# Reshaping a minibinder against a bacterial DUF523 protein

Our target is a bacterial DUF523 domain-containing protein: MSKILISACLAGFPVRYNGSDKKTVSEYLDIWHKENRLVTFCPELAAGFPTPRPSAEIIPSLSGRAVITQGARVIESSGTDVTEKYILGAWLALKMAKEHGCRFALLTEGSPSCGSQRVYNGQFNGQTTAGYGVVAELLLIHGIEVFAEHNISALVQRVSENDQQNREGVRERSRITPYYSE

Our starting design is a 71-residue minibinder: DDDDDDDDDEETRRKRKKAAKAFKKLKKLAKKYSPDELWDIMFEAVADNGGSPEFLQLFLKFRRYLIKKQQ

Backbone model:
Amino acid sequence: MSKILISACLAGFPVRYNGSDKKTVSEYLDIWHKENRLVTFCPELAAGFPTPRPSAEIIPSLSGRAVITQGARVIESSGTDVTEKYILGAWLALKMAKEHGCRFALLTEGSPSCGSQRVYNGQFNGQTTAGYGVVAELLLIHGIEVFAEHNISALVQRVSENDQQNREGVRERSRITPYYSE
Amino acid sequence: DDDDDDDDDEETRRKRKKAAKAFKKLKKLAKKYSPDELWDIMFEAVADNGGSPEFLQLFLKFRRYLIKKQQ
């Protein structure tokens, strides 16, 4: 059964969508919780940030890959460099995902740690650019598929496909004779 | 010759010595492997290490080293 790493902010609260989108996310989170698929983690809290954490953005306007391997920085609005704390949080998220066999992650959009399609652009102006946060990039590097709440339908489809592939693989090995082409 | 300082900070001192030895080994490996291979080794080591604070500090130190070399 496919496991999903989920950010703690999403695990306890409905997301802010219009009625139909919000209902769909809530319903799947409920189902997946009951199926024991959800692995909850907050990378920022695990890295020792206060709650609520100060806002931060990736500088220059790049992605989490550039933060991890190329010297881009995560800077708080105050000017504080929190790059290594964010990397620490990402590594702890990866550790959690690997320990629990997570193939998927459902992350909060926009955050320098969790942005799964968009990150803030480093100018502290409320605008985003295409890219992954530090957690999202590290998970992708390790073959974990990453989704945001607004595209949860795609995650639902991938979970279903992965579960089906696992069942077909097992069924194929156990029910098919060793002579496929014979 | 381990005096009162060792008693008060022995765990921290031991962690620093272990990290310095590990960093020297990693620098030696850096001459042997490509940057991509080194990143793979480091990613695996951190994931296997259970998030030990000492090991994560070593990883961050080595990350700074590799980024500096790439520049």
């Amino acid at each position: 059964m496919s496991k999903i790493l989920i950010s703690a902010c999403l695990a306890g609260f409905p997301v802010r969508y219009n009625g139909s989108d919000k209902k769909t996310v809530s319903e799947y989170l409920d189902i997946w919780h009951k199926e024991n698929r959800l692995v909850t983690f907050c990378p920022e809290l695990a890295a020792g940030f206060p709650t609520p954490r100060p806002s931060a953005e990736i500088i220059p306007s790049l992605s989490g890959r550039a933060v991890i391997t190329q010297g881009a920085r995560v800077i708080e609005s105050s000017g504080t460099d929190v790059t290594e704390k964010y990397i620490l949080g990402a590594w702890l998220a990866l550790k959690m995902a690997k320990e629990h066999g997570c193939r998927f992650a459902l992350l909060t959009e926009g955050s320098p740690s969790c942005g799964s399609q968009r990150v803030y652009n480093g100018q502290f102006n409320g605008q985003t650019t295409a890219g992954y946060g530090v957690v999202a990039e590290l998970l992708l590097i390790h073959g974990i598929e990453v989704f945001a709440e607004h595209n949860i339908s795609a995650l639902v489809q991938r979970v279903s496909e992965n579960d089906q592939q696992n069942r077909e693989g097992v069924r194929e090995r156990s029910r098919i004779t060793p002579y496929y082409s014979e | 010759d381990d005096d009162d300082d060792d008693d008060d900070d022995e765990e921290t001192r031991r962690k620093r010595k272990k990290a310095a030895k590990a960093f020297k080994k990693l620098k030696k490996l850096a001459k042997k492997y490509s940057p991509d291979e080194l990143w793979d080794i480091m990613f695996e080591a951190v994931a296997d290490n259970g998030g030990s604070p000492e090991f994560l500090q070593l990883f961050l130190k080595f990350r700074r080293y590799l980024i500096k070399k790439q520049q």

The site is largely helical. The target offers a hydrophobic surface of Ile68, Ile87, Leu88, Trp91, Leu138 and Ile141, along with polar partners such as Glu84 and the backbone of Val67 and Ile68. The binder meets it with its third and fourth helices.

Every structure and binding effect here is computed rather than measured. Each mutant is built on, and compared with, the best binder so far, which we call the incumbent.

## 1. Leu60→His

We begin in the binder's fourth helix, where Leu60 rests against the target's Glu84 and Ile87. Following Leu60→His, the target is predicted to be bound worse than by the incumbent. No reliable binding pose emerges. Histidine may be too polar to lie against Ile87.

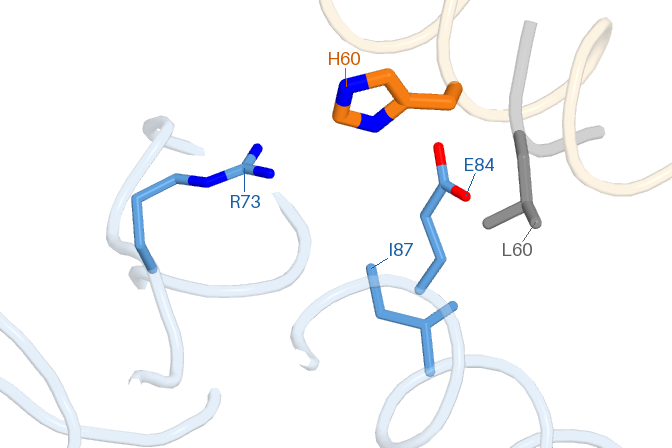
Leu60→His, with the old side chain gray, the new one orange, and target residues Arg73, Glu84 and Ile87 blue. These views use one predicted model apiece and draw its polar contacts as dashes; the description keeps to bonds found in a majority of the models.

## 2. Ile67→Leu

Further along that helix, Ile67 touches the target's Thr69 and Gly71. The Ile67→Leu mutant behaves, in the model, about like the incumbent. Leucine keeps Gly71 and trades Thr69 for the target's Gln70, apparently an even exchange. The incumbent stays.

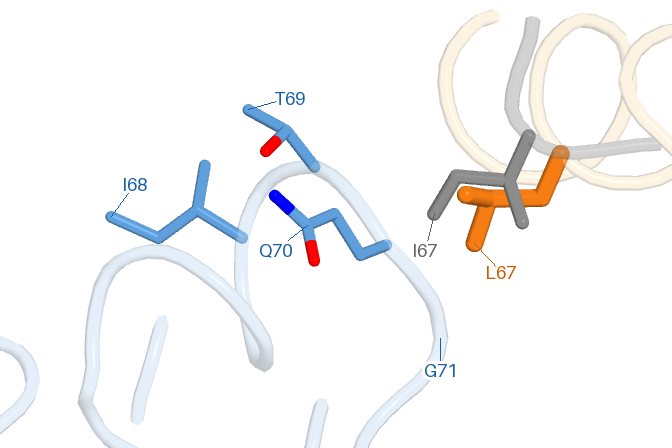
Ile67→Leu beside target residues Ile68, Thr69, Gln70 and Gly71.

## 3. Lys61→Val

Lys61, also in the fourth helix, makes no lasting contact with the target. When Lys61→Val is introduced, the predicted complex is about as tight as before. Valine makes no lasting contact either, which probably explains the tie, although binder Phe59 loses touch with target Trp91. We keep lysine.

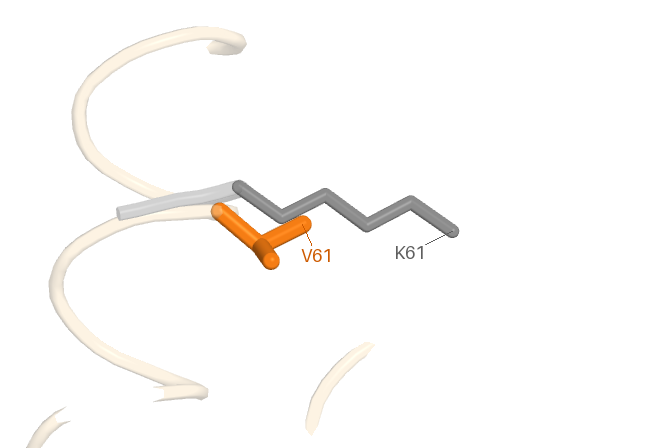
Lys61→Val, with no target residue near enough to draw.

## 4. Tyr33→Lys, Gly51→Met and Leu60→Phe

Tyr33 and Gly51 sit in binder loops: the first has no steady target partner, and the second only grazes target Lys95. Leu60 lies on the target's Glu84 and Ile87. Once these replacements are introduced, the modelled interaction strengthens greatly, and this mutant becomes the incumbent.

Met51 reaches the target's Trp91, Leu94 and Lys95. Phe60 keeps leucine's partners and adds target Leu88, while Lys33 stays out of the interface. The backbone of binder Val46 gains a hydrogen bond to target Lys98, and binder Gln70 loses its bond to target Thr69. Broader hydrophobic burial is the likely benefit, but we cannot credit any one replacement.

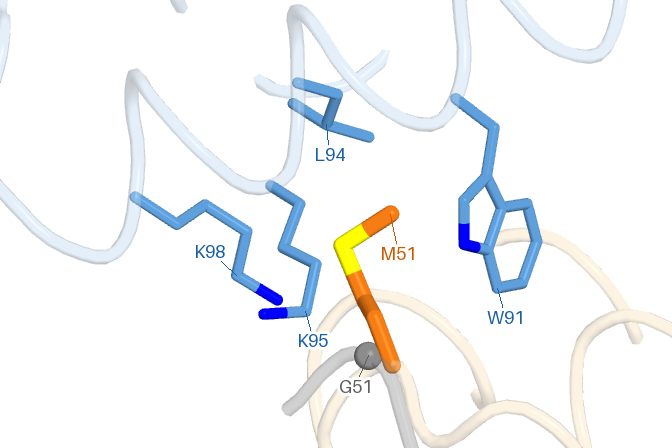
Gly51→Met near target Trp91, Leu94, Lys95 and Lys98, with the old binder laid onto the new pose.

## 5. Trp39→Ile, Phe43→Met and Arg63→Leu

In the third helix, Trp39 touches target Thr69, while Phe43 covers the target's Ile68, Thr69, Leu138, Ile141 and His142, its backbone hydrogen-bonding to that histidine. In the fourth, Arg63 bonds to the target backbone at Val67 and Ile68, forms a salt bridge with Glu84 and leans on Ile87.

Computed against the incumbent, the outcome is strongly negative for binding. There is no dependable pose. Aromatic packing and polar bonds are presumably both lost, and we cannot separate their costs.

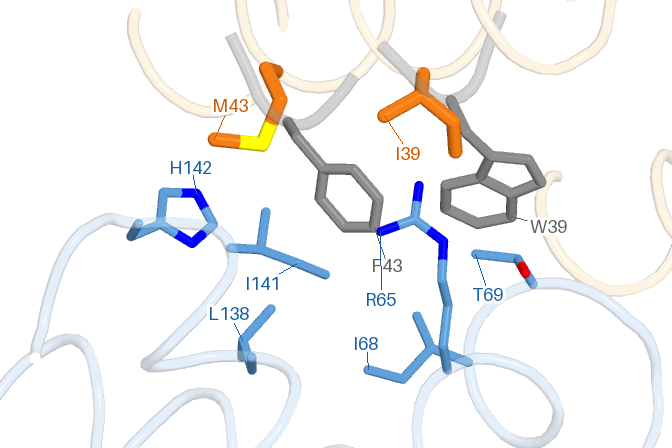
Phe43→Met and Trp39→Ile, overlaid on the earlier pose near target Ile68, Thr69, Leu138, Ile141 and His142.

## 6. Phe43→Gln, Arg63→Lys and Gln70→Arg

Phe43 and Arg63 hold the contacts we just saw, and the binder's Gln70, in the fourth helix, brushes target Thr69. This mutant's predicted binding falls far below the incumbent's, and its placement is uncertain. Glutamine probably suits the hydrophobic patch poorly, and lysine keeps arginine's charge without its branched set of hydrogen-bond donors. Any of the replacements could contribute.

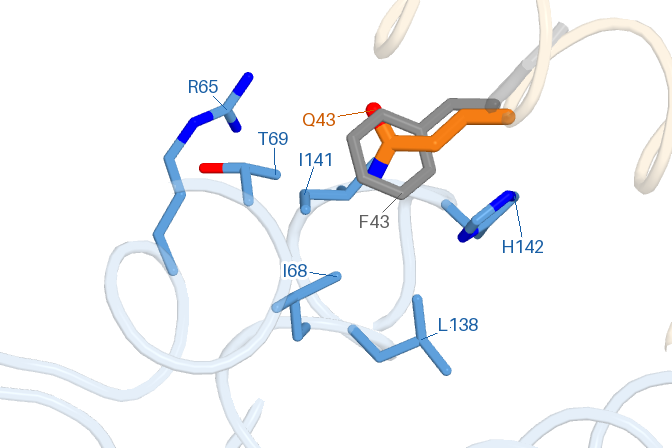
Phe43→Gln, overlaid on the earlier pose near target Ile68, Leu138, Ile141 and His142.

## 7. Met51→Glu

Back in the loop, Met51 lies across the target's Trp91, Leu94 and Lys95. Following Met51→Glu, we expect the target to be bound far worse than by the incumbent. No convincing pose is found. Despite the target lysines nearby, a carboxylate seems a poor substitute for nonpolar packing.

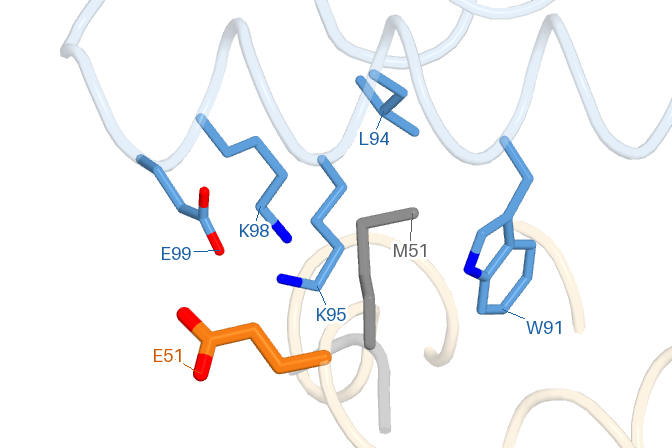
Met51→Glu, overlaid on the earlier pose near target Trp91, Leu94, Lys95, Lys98 and Glu99.

## 8. Met51→Ala

Now the same methionine, with the same partners, becomes small and uncharged. The Met51→Ala mutant is modelled as a severely compromised binder, again without a reliable pose. Charge alone therefore cannot explain both results. Together they suggest that this position needs nonpolar reach.

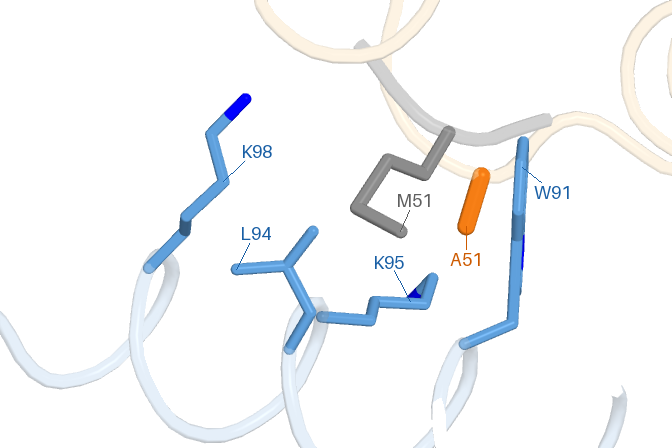
Met51→Ala, overlaid on the earlier pose near target Trp91, Leu94, Lys95 and Lys98.

## 9. Ile67→Leu

In the present incumbent, Ile67 touches only target Gly71. When Ile67→Leu is introduced, the predicted complex is tighter, and we carry leucine forward.

Leu67 meets the target's Gln70 and Gly71. Elsewhere, binder Phe43 gains target Trp91, binder Phe59 gains target Ile68, and the backbone of binder Gly50 bonds to target Lys95. The backbone bonds of binder Phe43 and Val46 disappear, as does Val46's contact with target His142. This replacement was neutral earlier, so its value seems to depend on how the surrounding interface settles.

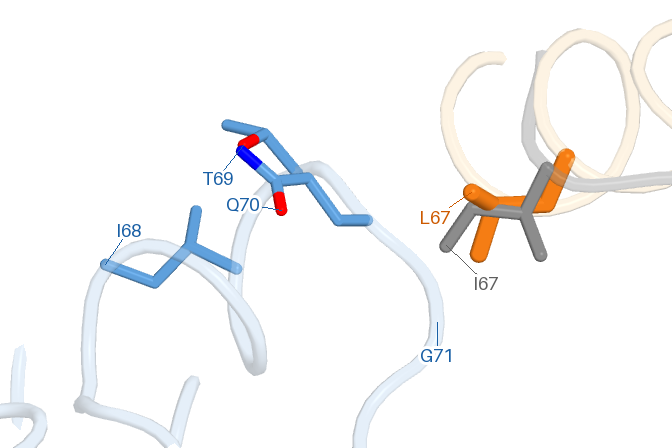
Ile67→Leu beside target residues Ile68, Thr69, Gln70 and Gly71.

## 10. Trp39→Leu, Phe43→Ile and Met51→Ala

Trp39 rests on target Thr69, Phe43 on the patch that now includes target Trp91, and Met51 on the target's Trp91, Leu94, Lys95 and Lys98. Once these replacements are made, the computed interaction weakens sharply, leaving no trustworthy pose. All the new side chains are nonpolar but smaller, which suggests that hydrophobic character is not enough without size and shape.

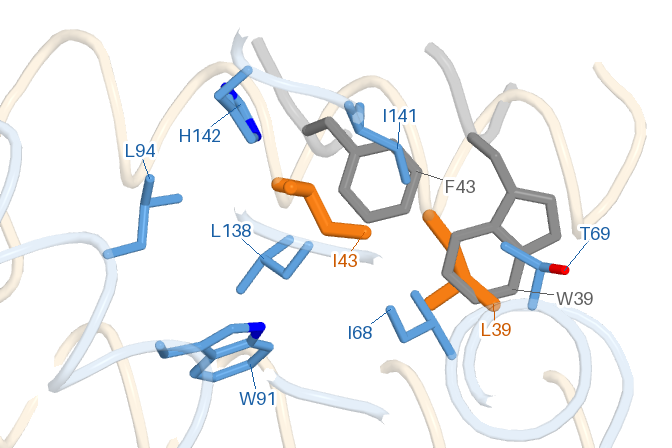
Phe43→Ile and Trp39→Leu near target Ile68, Thr69, Trp91, Leu138 and Ile141.

## 11. Glu54→Pro

Glu54 sits early in the binder's fourth helix, with no steady target contact. Computed against the incumbent, Glu54→Pro is positive for binding, and we have a new incumbent. Proline has no steady partner either, so contacts do not explain the gain. Its ring restricts the backbone and may help organize the start of the helix.

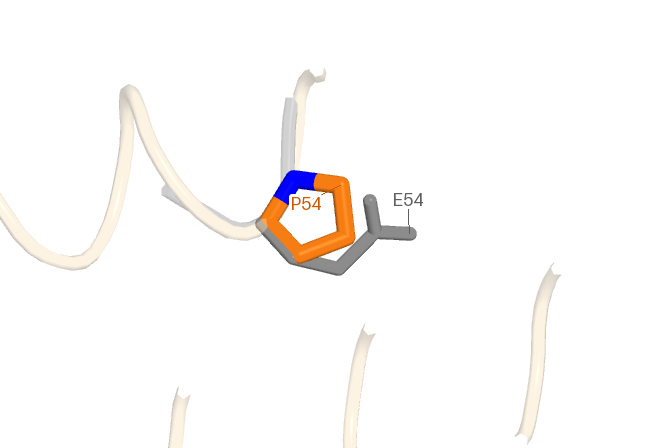
Glu54→Pro, with no target residue close enough to show.

## 12. Phe59→Leu

Phe59, in the fourth helix, nestles against the target's Ile68, Ile87 and Trp91. In predicted binding, the Phe59→Leu mutant greatly underperforms the incumbent.

Leucine retains only Trp91. Binder Phe43 loses target Thr69 and Trp91, and binder Met51 loses target Leu94. New contacts from the binder's Met42, Ala47 and Asn49 apparently do not compensate. The ring probably spans a gap that leucine cannot.

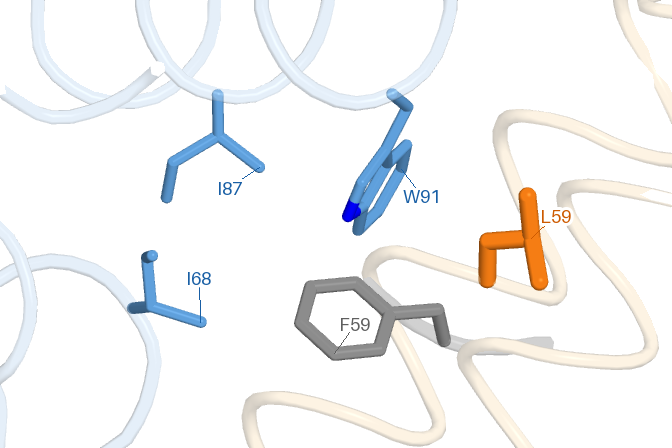
Phe59→Leu among target residues Ile68, Ile87 and Trp91.

## 13. Phe43→Tyr

Phe43 is surrounded by the target's Ile68, Thr69, Trp91, Leu138, Ile141 and His142. Following Phe43→Tyr, the target is predicted to be bound far worse than by the incumbent, with no well-defined pose. Tyrosine adds just a hydroxyl, so the patch may lack either room or a polar partner for it.

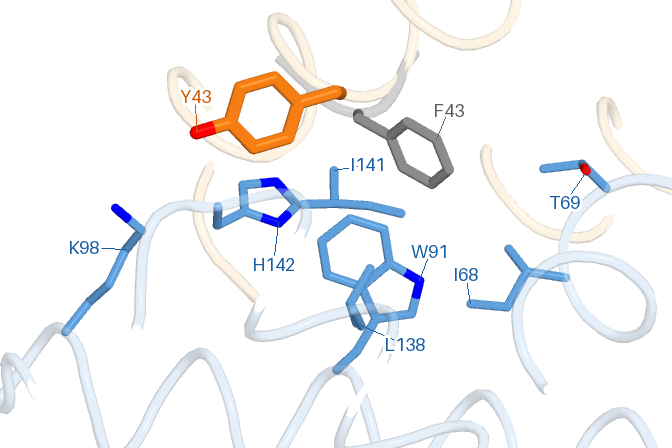
Phe43→Tyr, overlaid on the earlier pose near target Ile68, Trp91, Leu138, Ile141 and His142.

## 14. Phe59→Tyr, Leu67→His and Gln70→Ser

Phe59 contacts target Ile68, Ile87 and Trp91, Leu67 contacts target Gln70 and Gly71, and the binder's own Gln70 skims target Thr69. This mutant behaves, in the model, as a compromised binder.

Tyr59 preserves the ring's packing and hydrogen-bonds to the Ile68 backbone. His67 keeps only Gly71, and Ser70 has no steady partner. Binder Trp39 and Arg63 gain bonds to the target backbone at Thr69 and Ala72, respectively, but Arg63 loses its Ile68 bond and Glu84 salt bridge. Tyrosine may be competing with arginine, though this mutant does not isolate that effect.

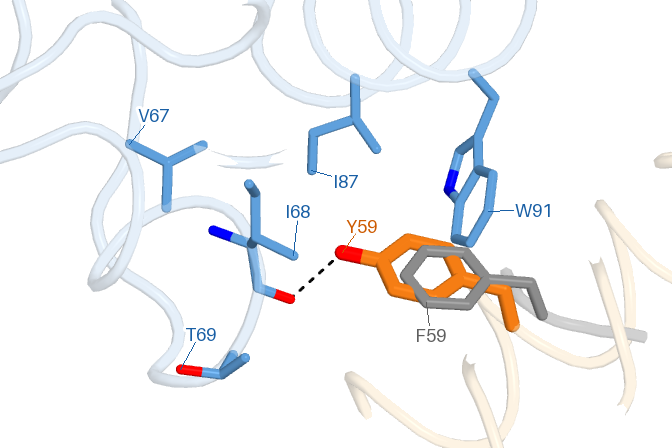
Phe59→Tyr near target Val67, Ile68, Thr69, Ile87 and Trp91.

## 15. Met51→Gly, Pro54→Glu and Leu67→Ile

These replacements restore starting residues. Met51 covers target Trp91, Leu94 and Lys95, Pro54 lies outside the interface, and Leu67 meets target Gln70 and Gly71. When they are reverted, the predicted complex is much weaker.

Gly51 merely grazes Lys95, Glu54 remains unengaged, and Ile67 returns to target Thr69 and Gly71. Lost methionine packing would fit our earlier results, but the other reversions also undo predicted gains.

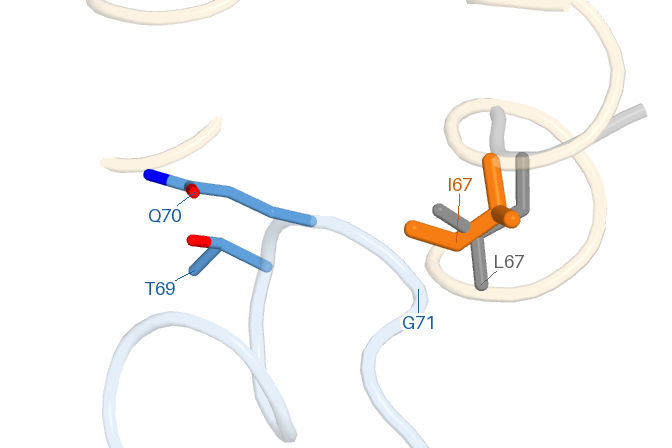
Leu67→Ile beside target residues Thr69, Gln70 and Gly71.

## 16. Trp39→Ile

In the third helix, Trp39 has only target Thr69 as a steady partner. Once Trp39→Ile is introduced alone, the modelled interaction weakens greatly, and no reliable pose remains. So modest a contact hardly explains the loss. Perhaps the large ring also supports the binder's fold.

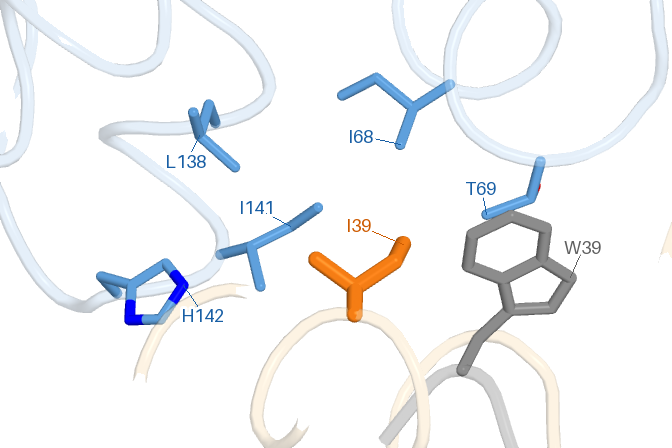
Trp39→Ile near target Ile68, Thr69, Leu138, Ile141 and His142.

## 17. Arg63→Leu

Recall that Arg63 bonds to the target's Val67 and Ile68 backbone, pairs with Glu84 and touches Ile87. Computed against the incumbent, Arg63→Leu is strongly negative for binding. The mutant cannot be placed with confidence, probably because leucine supplies neither the hydrogen bonds nor the charge.

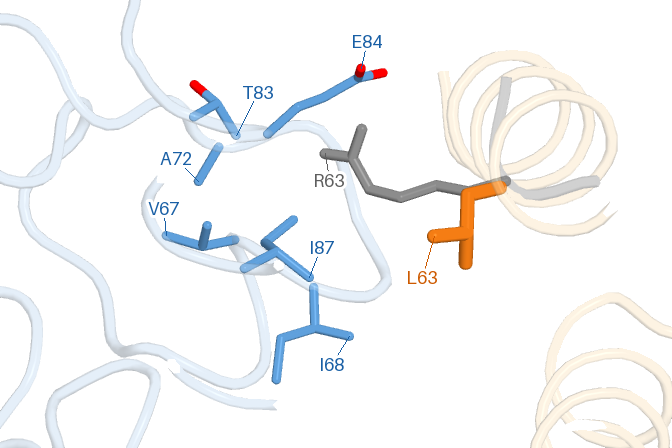
Arg63→Leu, overlaid on the earlier pose near target Val67, Ile68, Glu84 and Ile87.

## 18. Arg63→Met

Here the same arginine, linking the target's backbone to Glu84, gives way to a flexible, unbranched side chain. The Arg63→Met mutant's predicted binding trails the incumbent's by a wide margin, again without a dependable pose. As with leucine, the likely missing piece is arginine's charged, hydrogen-bonding tip.

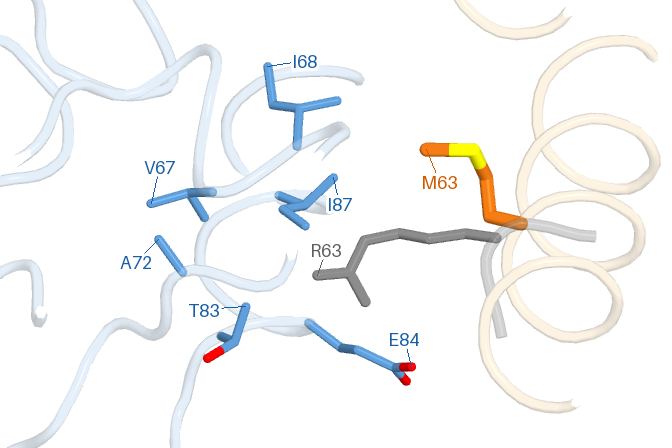
Arg63→Met, overlaid on the earlier pose near target Val67, Ile68, Glu84 and Ile87.

## What this target wants

The best design comes from mutant 11. It carries Tyr33→Lys, Gly51→Met, Glu54→Pro, Leu60→Phe and Ile67→Leu, has a confidently modelled interface, and is predicted to bind far better than the start.

Here is its sequence: DDDDDDDDDEETRRKRKKAAKAFKKLKKLAKKKSPDELWDIMFEAVADNGMSPPFLQLFFKFRRYLLKKQQ

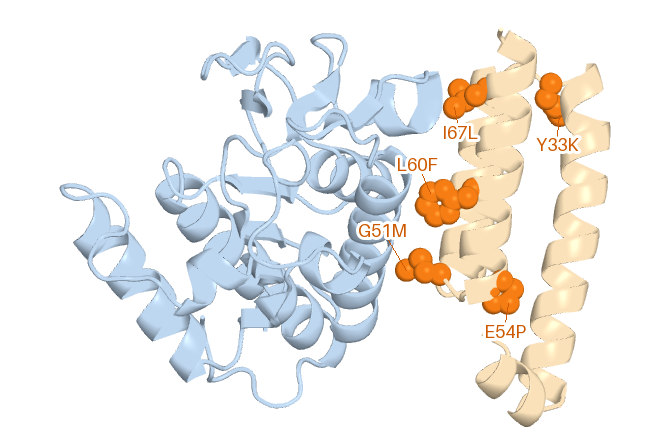
The final complex, with the target pale blue, the binder pale orange, and side chains that differ from the start as orange spheres.

The predictions favor a broad hydrophobic face around the target's Trp91. On the binder, that means phenylalanine at 43 and 59 and a long nonpolar side chain, methionine, at 51, with Val46 and Leu56 alongside. They favor tryptophan at 39 and arginine at 63, which ties the target's backbone to Glu84; binder Arg64 pairs with that glutamate too.

Leucine at 67 helps in the later background, and proline at 54 helps without a steady contact. Binder Phe60 extends the packing to target Leu88, though its contribution is never isolated.

The predictions argue against shrinking the side chains at 39, 51 or 59, adding a hydroxyl at 43, placing glutamate at 51 or histidine at 60, and making position 63 nonpolar.